The starting design is an antibody Fv, modelled against a mostly helical face of a type III secretion system chaperone from Pseudomonadota.

Target sequence: MNSPITAHPALRDFMARRGIAADALRNGRLTLTIDGKYRVHLLPAPDGRLALQAKVMTLPGEEGSHVAGQAIERLLNLGAGMLREHASTLCFETKGQVLQLQQSLASDISGELLDAEVAEFTNALDFWARTGKSL

Starting Fv: VH: EVKLEESGGGLVQPGGSMKLSCVASGINFEDYLMSWVRQSPEKGLEWVAEILVKLLNYATHYAASVKGRFTISRDDSKSSVYLQMNNLRPEDTGIYYCTTTHAPTSKFHYWGQGTSLTVSS VL: DIVLTQSPASLAVSLGQRATISCRASESLIGKVNGYINWFQQRPGQPPKLLIYATALLASGVPARFSGSGSGTDFSLNIHPMEEDDTAMYFCQQRSGDTWTFGGGTKLEIK

Structure prediction before any mutation:
């Protein structure tokens, strides 16, 4: 049974070049493991686009706490400077206190560009994960 | 316009010491990791050392060939990076480039013009 | 540490033709943070300048006649059409963990 995400030409090329079988999809998404420690998800998005998503960290403290608010504000202020330089965006999910990194990909992205965007995304993920660990 | 200017190179005897400096302008220096890369005819381009940003606790990393002899440091208030080189050897001879990369994205790479170091009797 | 082996060491190409420079990594870069190759151009008497990052993406201001490709262990830089200003040394570069490595360089000149 084909997943909607495997219909994308760039994703088919990406999976074939990496030896990833079509049945590797879980709930319509592909999960990549980077350096044995980062899990990067490739998901369907509106208008035939693809999206990249990864958890950066779970923030300390309970939802709405002063500790969590200070950490979030600090990380988002740093991330705002990044918007001019990189396509990925830090997003905070209040349920579970999870900071995520997300990036939308063009519907006509080529297989080579998909490889490059995944690589760029994982570099940004590594930076934010390490930065969060230092807070 | 981004500009990196190295200084401090010259002639030094084996076993001697030298300190290189690099001043940056045209960037928000605190967002950039700083590195030294050297070049010689024999070895080509060779990474020497790096120092990360404040958000990564100014962590430092060194090539095996210089570890224990070289120390990289930075002063964000002066937009400057330094390389203290001790116990110099003839194989340390080369052109030393100050380089920088935007730490959050690793996308922007800038290089200085280089400063020459000669280690010889 | 990952070793990068460039070939050829020297290459002469006629104006308007295709130049291809290879870079081979000593182990696969698939699934690694920084699992890509950067390419630098160094014109005579100048410092290196970034051409290609993340294997295939052009740096700002780099013309479309430059392209990069590759995956795993095998990577290449292509220049088509070759122009006079492309006479330079070309280096591939990778960062693995806390270390950087460069290829040995390729001298490209007009035939």
């Amino acid at each position: 049974m084909n997943s909607p995400i495997t219909a994308h030409p760039a994703l088919r090329d990406f999976m074939a070049r990496r030896g990833i079988a079509a049945d590797a999809l879980r709930n319509g998404r592909l999960t990549l493991t980077i350096d044995g420690k980062y899990r990067v998800h490739l998901l369907p998005a509106p208008d035939g686009r693809l999206a990249l998503q990864a958890k950066v960290m779970t923030l300390p403290g309970e939802e709405g706490s002063h500790v969590a608010g200070q950490a979030i504000e600090r990380l988002l202020n740093l991330g705002a400077g990044m918007l001019r330089e990189h396509a990925s965006t830090l997003c905070f999910e209040t349920k579970g206190q999870v900071l995520q990194l997300q990036q939308s990909l063009a519907s006509d992205i080529s297989g080579e560009l998909l490889d490059a965007e995944v690589a760029e995304f994982t570099n940004a993920l590594d930076f934010w994960a390490r930065t969060g660990k230092s807070l | 316009e981004v500009k990196l200017e190295e200084s401090g190179g010259g002639l030094v005897q084996p076993g001697g010491s030298m300190k290189l400096s690099c001043v940056a302008s045209g960037i928000n220096f605190e967002d950039y990791l700083m590195s030294w890369v050297r070049q010689s005819p024999e070895k080509g381009l060779e990474w020497v050392a790096e120092i990360l940003v404040k958000l990564l606790n100014y962590a430092t990393h060194y090539a095996a060939s210089v570890k224990g002899r070289f120390t990289i440091s930075r002063d964000d208030s002066k937009s400057s990076v330094y390389l203290q080189m001790n116990n110099l050897r003839p194989e340390d001879t080369g052109i030393y480039y100050c380089t920088t990369t935007h730490a959050p994205t690793s996308k922007f790479h800038y290089w200085g013009q280089g400063t020459s170091l000669t280690v010889s009797s | 540490d990952i070793v990068l082996t460039q070939s050829p060491a020297s290459l002469a190409v006629s104006l308007g033709q295709r130049a291809t420079i290879s870079c081979r990594a000593s182990e696969s870069l698939i699934g690694k943070v920084n699992g890509y190759i950067n390419w630098f151009q160094q014109r005579p008497g100048q410092p290196p300048k970034l051409l290609i990052y993340a294997t295939a993406l052009l740096a700002s201001g780099v013309p479309a006649r430059f392209s990069g490709s590759g995956s795993g262990t095998d990577f290449s830089l292509n220049i088509h059409p070759m122009e006079e200003d492309d006479t330079a040394m070309y280096f591939c570069q990778q960062r693995s963990g806390d270390t950087w490595t460069f290829g040995g360089g390729t001298k490209l000149e007009i035939k």

Every structure here is modelled, and every verdict on binding is a prediction drawn from those models, not a measurement. Numbering runs sequentially along each chain. Binder residues are marked heavy or light, and unmarked ones belong to the target.

In CDR-H2, heavy Leu55 rests on Leu78 and Thr131, and heavy Leu56 on Phe127 and Arg130. CDR-H3 covers Met82, Glu85 and Phe127, and hydrogen bonds to Asn123. CDR-L1 grips Asp35 through the backbones of light Gly31 and light Val33, while light Tyr36, Tyr53, Ala54 and Leu57 line the helix carrying Ala116, Ala119 and Glu120.

The first candidate, light p.Tyr53Lys, is predicted to keep the starting affinity. This framework position trades ring packing on Glu120 for a salt bridge, which may only repay the lost packing and the cost of desolvating two charges. The tyrosine stays.

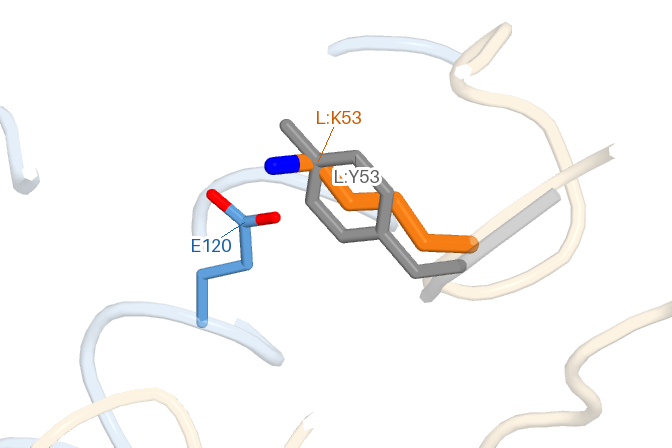
Light p.Tyr53Lys beside Glu120, with the old side chain in gray, the new one in orange and the target in blue. These views use one predicted model apiece and draw its polar contacts as dashes; only those that persist from model to model count as bonds in the text.

With heavy p.Leu33Tyr, the modelled hold on the target is tighter. The CDR-H1 leucine has no steady contact, and the tyrosine only grazes Phe127, so direct contact explains little. This becomes the best design so far, and in it heavy Ser106 hydrogen bonds to Glu120.

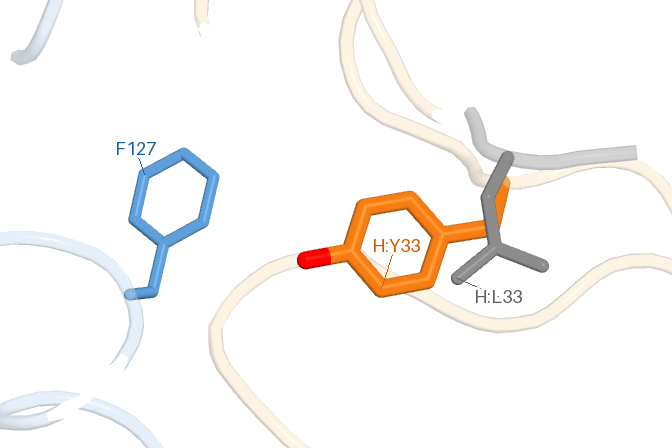
Heavy p.Leu33Tyr, shown with Phe127.

Predicted binding by heavy p.Leu56Phe trails the best design so far. Both side chains lie against Phe127 and Arg130, so the contacts offer no clear cause. Perhaps branched leucine fits better than a flat, rigid ring, and it is retained.

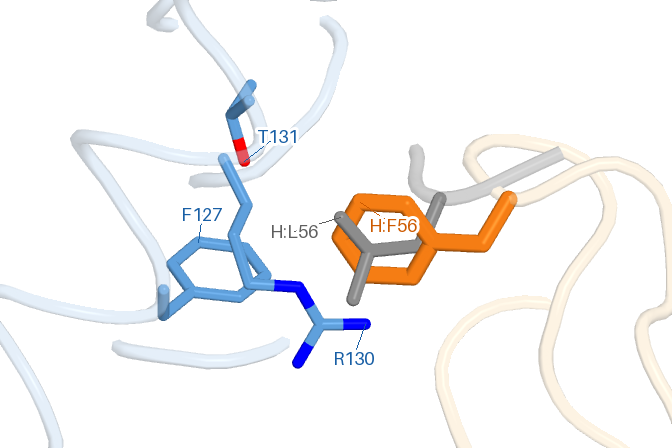
Heavy p.Leu56Phe with Phe127, Arg130 and Thr131.

Heavy p.Ser106Pro is computed to be binding-neutral. This CDR-H3 position gives up its hydrogen bonds to Glu120 and leans on Asn123, while light Tyr53 and light Ala54 also leave Glu120. Those contacts seem replaceable, but the mutation is not carried forward.

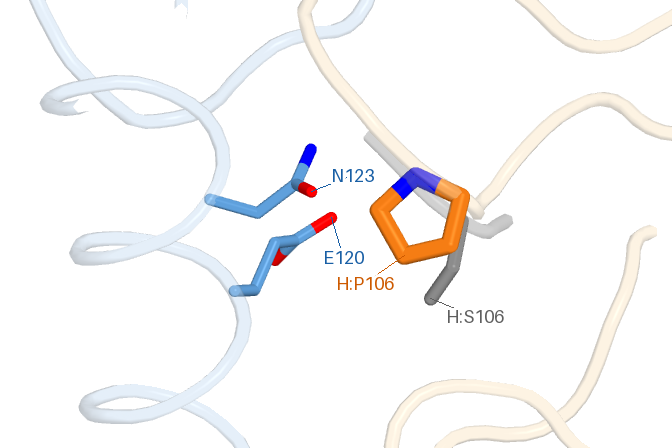
Heavy p.Ser106Pro with Glu120 and Asn123.

The heavy p.His102Met variant is expected to match the best design so far. In CDR-H3, a histidine that now just brushes Met82 gives way to a methionine against Glu85. A nonpolar chain probably has little to offer that carboxylate, and the histidine stays.

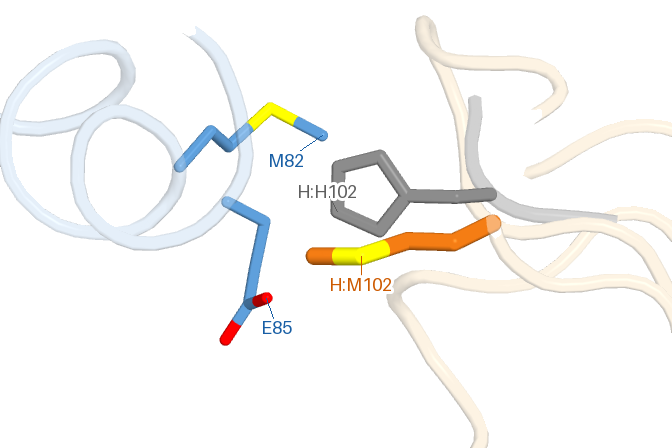
Heavy p.His102Met with Met82 and Glu85.

For heavy p.Leu55Asn + heavy p.Ala103Asn + light p.Tyr36Leu, the modelled hold is looser. Heavy Asn55 keeps Leu78, swaps packing on Thr131 for a hydrogen bond, and bonds to Ser134 through its backbone. Heavy Asn103 only skims Phe127, where alanine sat firmly, and heavy Leu56 loses that ring too. Light Leu36 adds Ala116 to Ala119. Polar amides may suit the hydrophobic patch poorly, though no single mutation can be blamed. All are dropped.

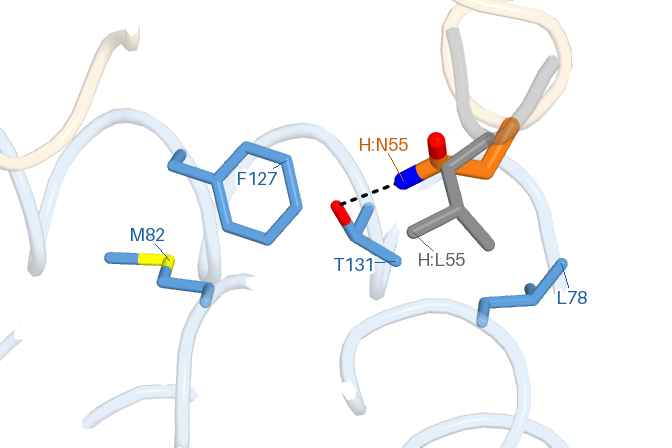
Heavy p.Leu55Asn with Leu78, Met82, Phe127 and Thr131.

Predicted binding by heavy p.Tyr33Met + light p.Tyr36Phe + light p.Tyr53Arg resembles the best design so far. Heavy Met33 has no steady contact, light Phe36 covers Ala119 as tyrosine did, and light Arg53 pairs with Glu120, which loses its hydrogen bonds from CDR-H3. Effects may be cancelling, or the ring of heavy Tyr33 may not be essential. None is kept.

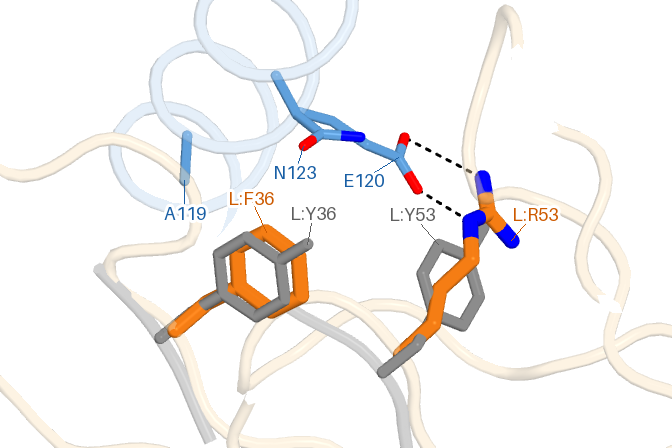
Light p.Tyr36Phe + light p.Tyr53Arg with Ala119, Glu120 and Asn123.

Light p.Gly31Glu is neutral for predicted binding. The backbone hydrogen bond from CDR-L1 to Asp35 survives, and the new side chain settles against Ile34. The main chain appears to do the work here, so glycine remains.

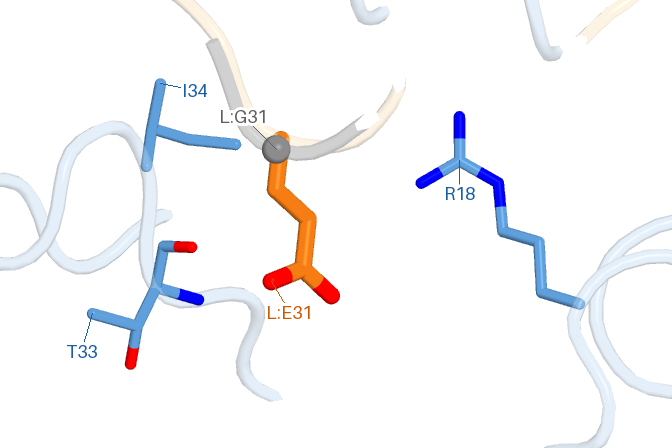
Light p.Gly31Glu with Arg18, Thr33 and Ile34.

The heavy p.Asp31Phe + heavy p.Ala103Gly + light p.Gly97Ile variant is predicted to gain affinity. In CDR-H1, an aspartate against Met82 becomes a ring spanning Leu78 and Met82, a more natural partner for two nonpolar side chains. Heavy Gly103 trades packing on Phe127 for a backbone hydrogen bond to Asn123. In CDR-L3, light Ile97 just reaches Asp126 and Arg130, where glycine made no steady contact. The credit cannot be divided, and all three enter the best design so far.

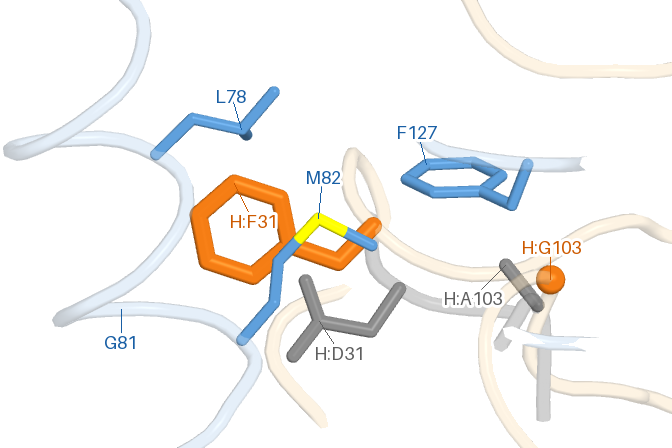
Heavy p.Asp31Phe + heavy p.Ala103Gly with Leu78, Gly81, Met82 and Phe127.

Light p.Leu57Glu loosens the modelled hold. The CDR-L2 leucine sits on Ala116, whereas glutamate shifts to Leu113 and brings its negative charge close to Glu117. Repulsion from this acidic stretch of helix is the likely cause, and the mutation is dropped.

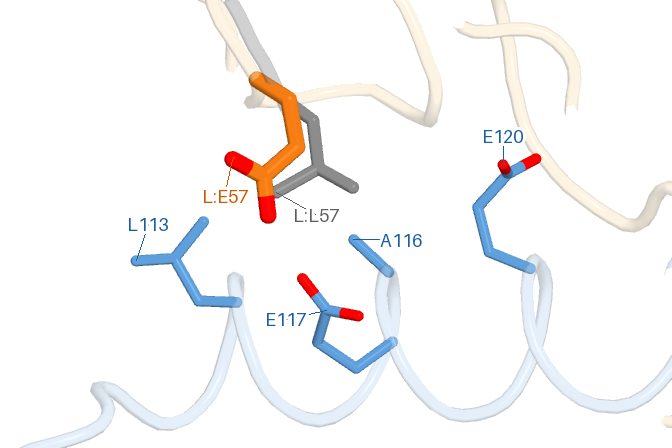
Light p.Leu57Glu with Leu113, Ala116, Glu117 and Glu120.

Computed binding by light p.Gly31Asn is on a par with the best design so far. Asparagine keeps the backbone bond to Asp35, touches Ile34 and hydrogen bonds to Arg18. As with glutamate, the extra contacts seem to add little, so glycine stays.

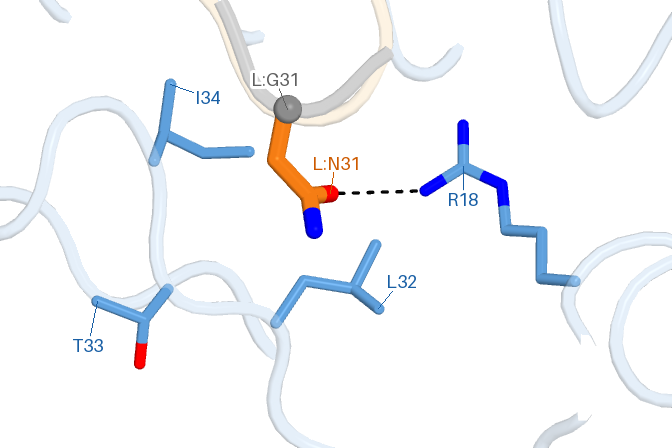
Light p.Gly31Asn with Arg18, Leu32, Thr33 and Ile34.

Heavy p.Ser106Tyr is a large loss for predicted binding. The hydrogen bonds to Glu120 give way to packing on Asn123, while heavy Pro104 comes off Ala124 and light Ala54 off Glu120. Proline shed the same bonds without penalty, so the ring's bulk displacing the loop is the likelier explanation. The mutation is discarded.

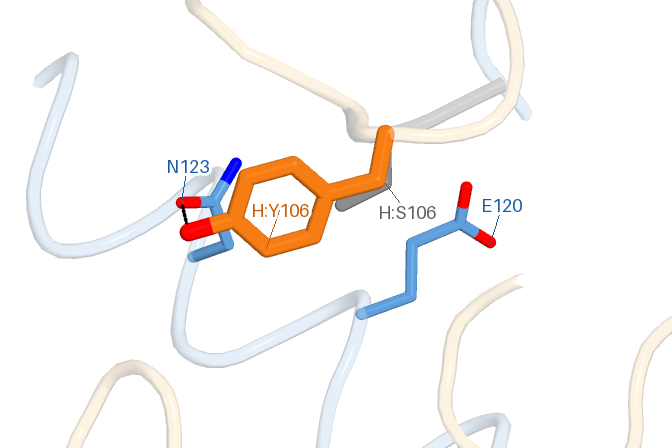
Heavy p.Ser106Tyr with Glu120 and Asn123.

The heavy p.Phe31Arg + heavy p.Ser106Asp + heavy p.Phe108His variant is expected to lose affinity. Heavy Arg31 leaves Leu78 and Met82 to bond with the backbone of Gly81. Heavy Asp106 keeps only the backbone bond to Glu120, placing an acid beside an acid. Heavy His108 adds a hydrogen bond to Glu85, but heavy Gly103 loses its bond to Asn123. Uncovering the hydrophobic patch and pairing like charges could both contribute, and the set is dropped.

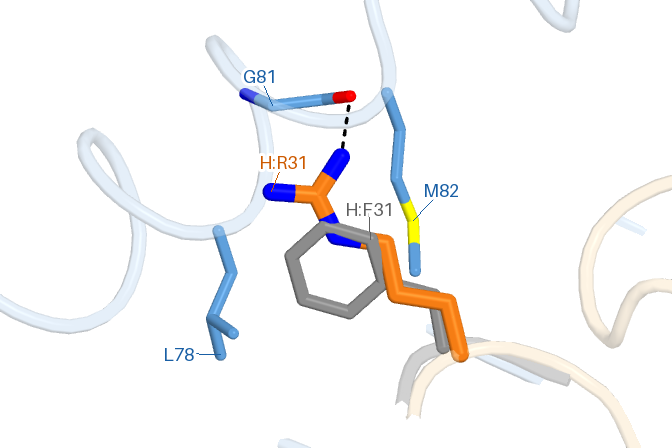
Heavy p.Phe31Arg with Leu78, Gly81 and Met82.

With heavy p.Phe108Met + light p.Tyr53Lys + light p.Ala56Ile, the modelled hold is far looser. Heavy Met108 loses the ring's contact with Glu85, and light Lys53 now hardly reaches Glu120. In CDR-L2, light Ile56 presses on Glu112, Leu113 and Ala116, which alanine only grazed. Heavy Leu56 leaves Phe127, and CDR-H3 loses hydrogen bonds to Glu120. The lysine alone was neutral in the starting design, so suspicion falls mainly on the missing ring or a wedging isoleucine. None goes forward.

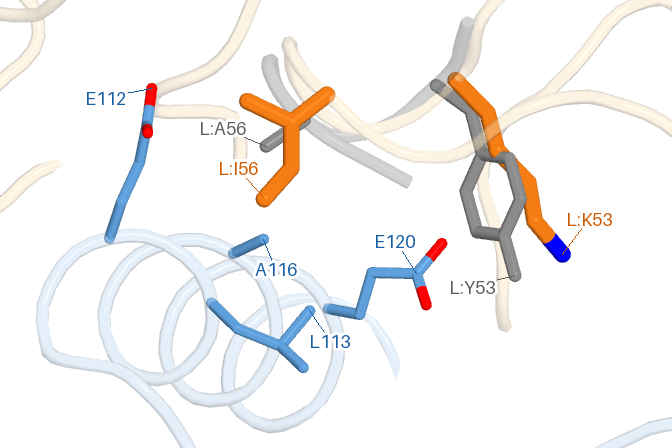
Light p.Ala56Ile + light p.Tyr53Lys with Glu112, Leu113, Ala116 and Glu120.

Predicted binding by light p.Gly31Pro + light p.Tyr53His + light p.Leu57Phe is similar to the best design so far. Light Pro31 preserves the backbone bond to Asp35 and meets Ile34, light His53 has less contact with Glu120 than tyrosine, and light Phe57 extends from Ala116 to Glu117. These positions appear tolerant of such swaps, but none is adopted.

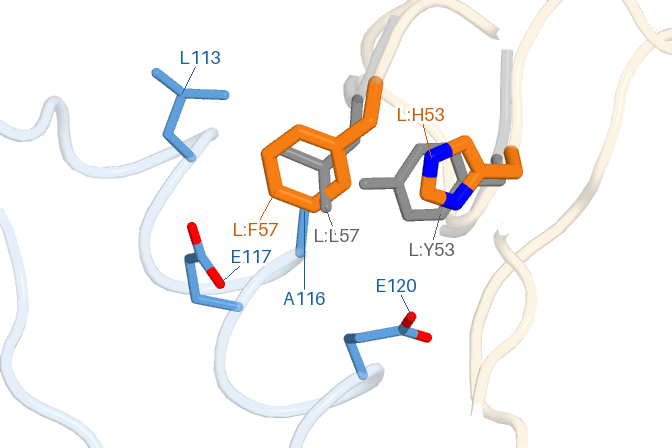
Light p.Leu57Phe + light p.Tyr53His with Leu113, Ala116, Glu117 and Glu120.

Heavy p.Thr105Ser + heavy p.Ser106Ile + light p.Leu57Lys is a gain for predicted binding. Heavy Ser105 bonds to the backbone of Glu85, where threonine touched His86 and bonded to Glu120. Heavy Ile106 replaces serine's hydrogen bonds with packing on Glu120 and Asn123, and heavy Pro104 leaves Ala124. Light Lys57 keeps Ala116 and forms salt bridges with Glu117 and Glu120. That charge match is a plausible contributor, given how glutamate fared there, although lysine is never tested alone. All three are kept.

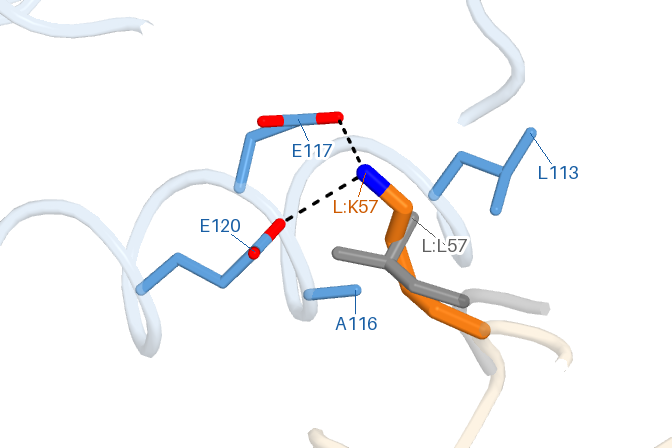
Light p.Leu57Lys with Leu113, Ala116, Glu117 and Glu120.

That candidate is the best overall, with a confidently modelled interface and far better predicted binding than the start. It carries heavy p.Asp31Phe + p.Leu33Tyr + p.Ala103Gly + p.Thr105Ser + p.Ser106Ile and light p.Leu57Lys + p.Gly97Ile.

Final Fv: VH: EVKLEESGGGLVQPGGSMKLSCVASGINFEFYYMSWVRQSPEKGLEWVAEILVKLLNYATHYAASVKGRFTISRDDSKSSVYLQMNNLRPEDTGIYYCTTTHGPSIKFHYWGQGTSLTVSS VL: DIVLTQSPASLAVSLGQRATISCRASESLIGKVNGYINWFQQRPGQPPKLLIYATAKLASGVPARFSGSGSGTDFSLNIHPMEEDDTAMYFCQQRSIDTWTFGGGTKLEIK

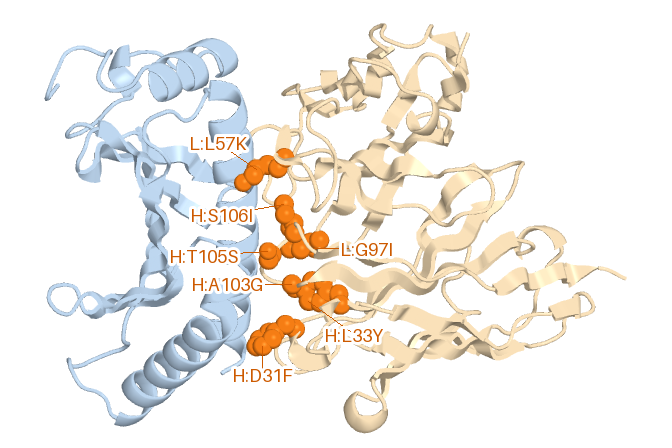
The whole final complex, with the target in pale blue, the binder in pale orange and side chains that differ from the start as orange spheres.

For this target, the predictions favor nonpolar cover over Leu78, Met82 and Phe127, supplied by heavy Phe31, Leu55, Leu56 and Pro104. They also favor a positive side chain at light position 57, facing Glu117 and Glu120, and backbone hydrogen bonds from CDR-L1 to Asp35 and from CDR-H3 to Asn123. Heavy position 106 accepts serine, proline or isoleucine, and light positions 31 and 53 tolerate several side chains without an evident gain. Heavy Tyr33 helps for reasons the contacts leave unclear.

The clearest things to avoid, by these predictions, are an acid at light position 57, tyrosine at heavy position 106 and phenylalanine at heavy position 56. More tentatively, since the evidence comes from combined mutations, keep polar side chains off the hydrophobic patch, keep the ring of heavy Phe108 against Glu85, and leave light Ala56 small.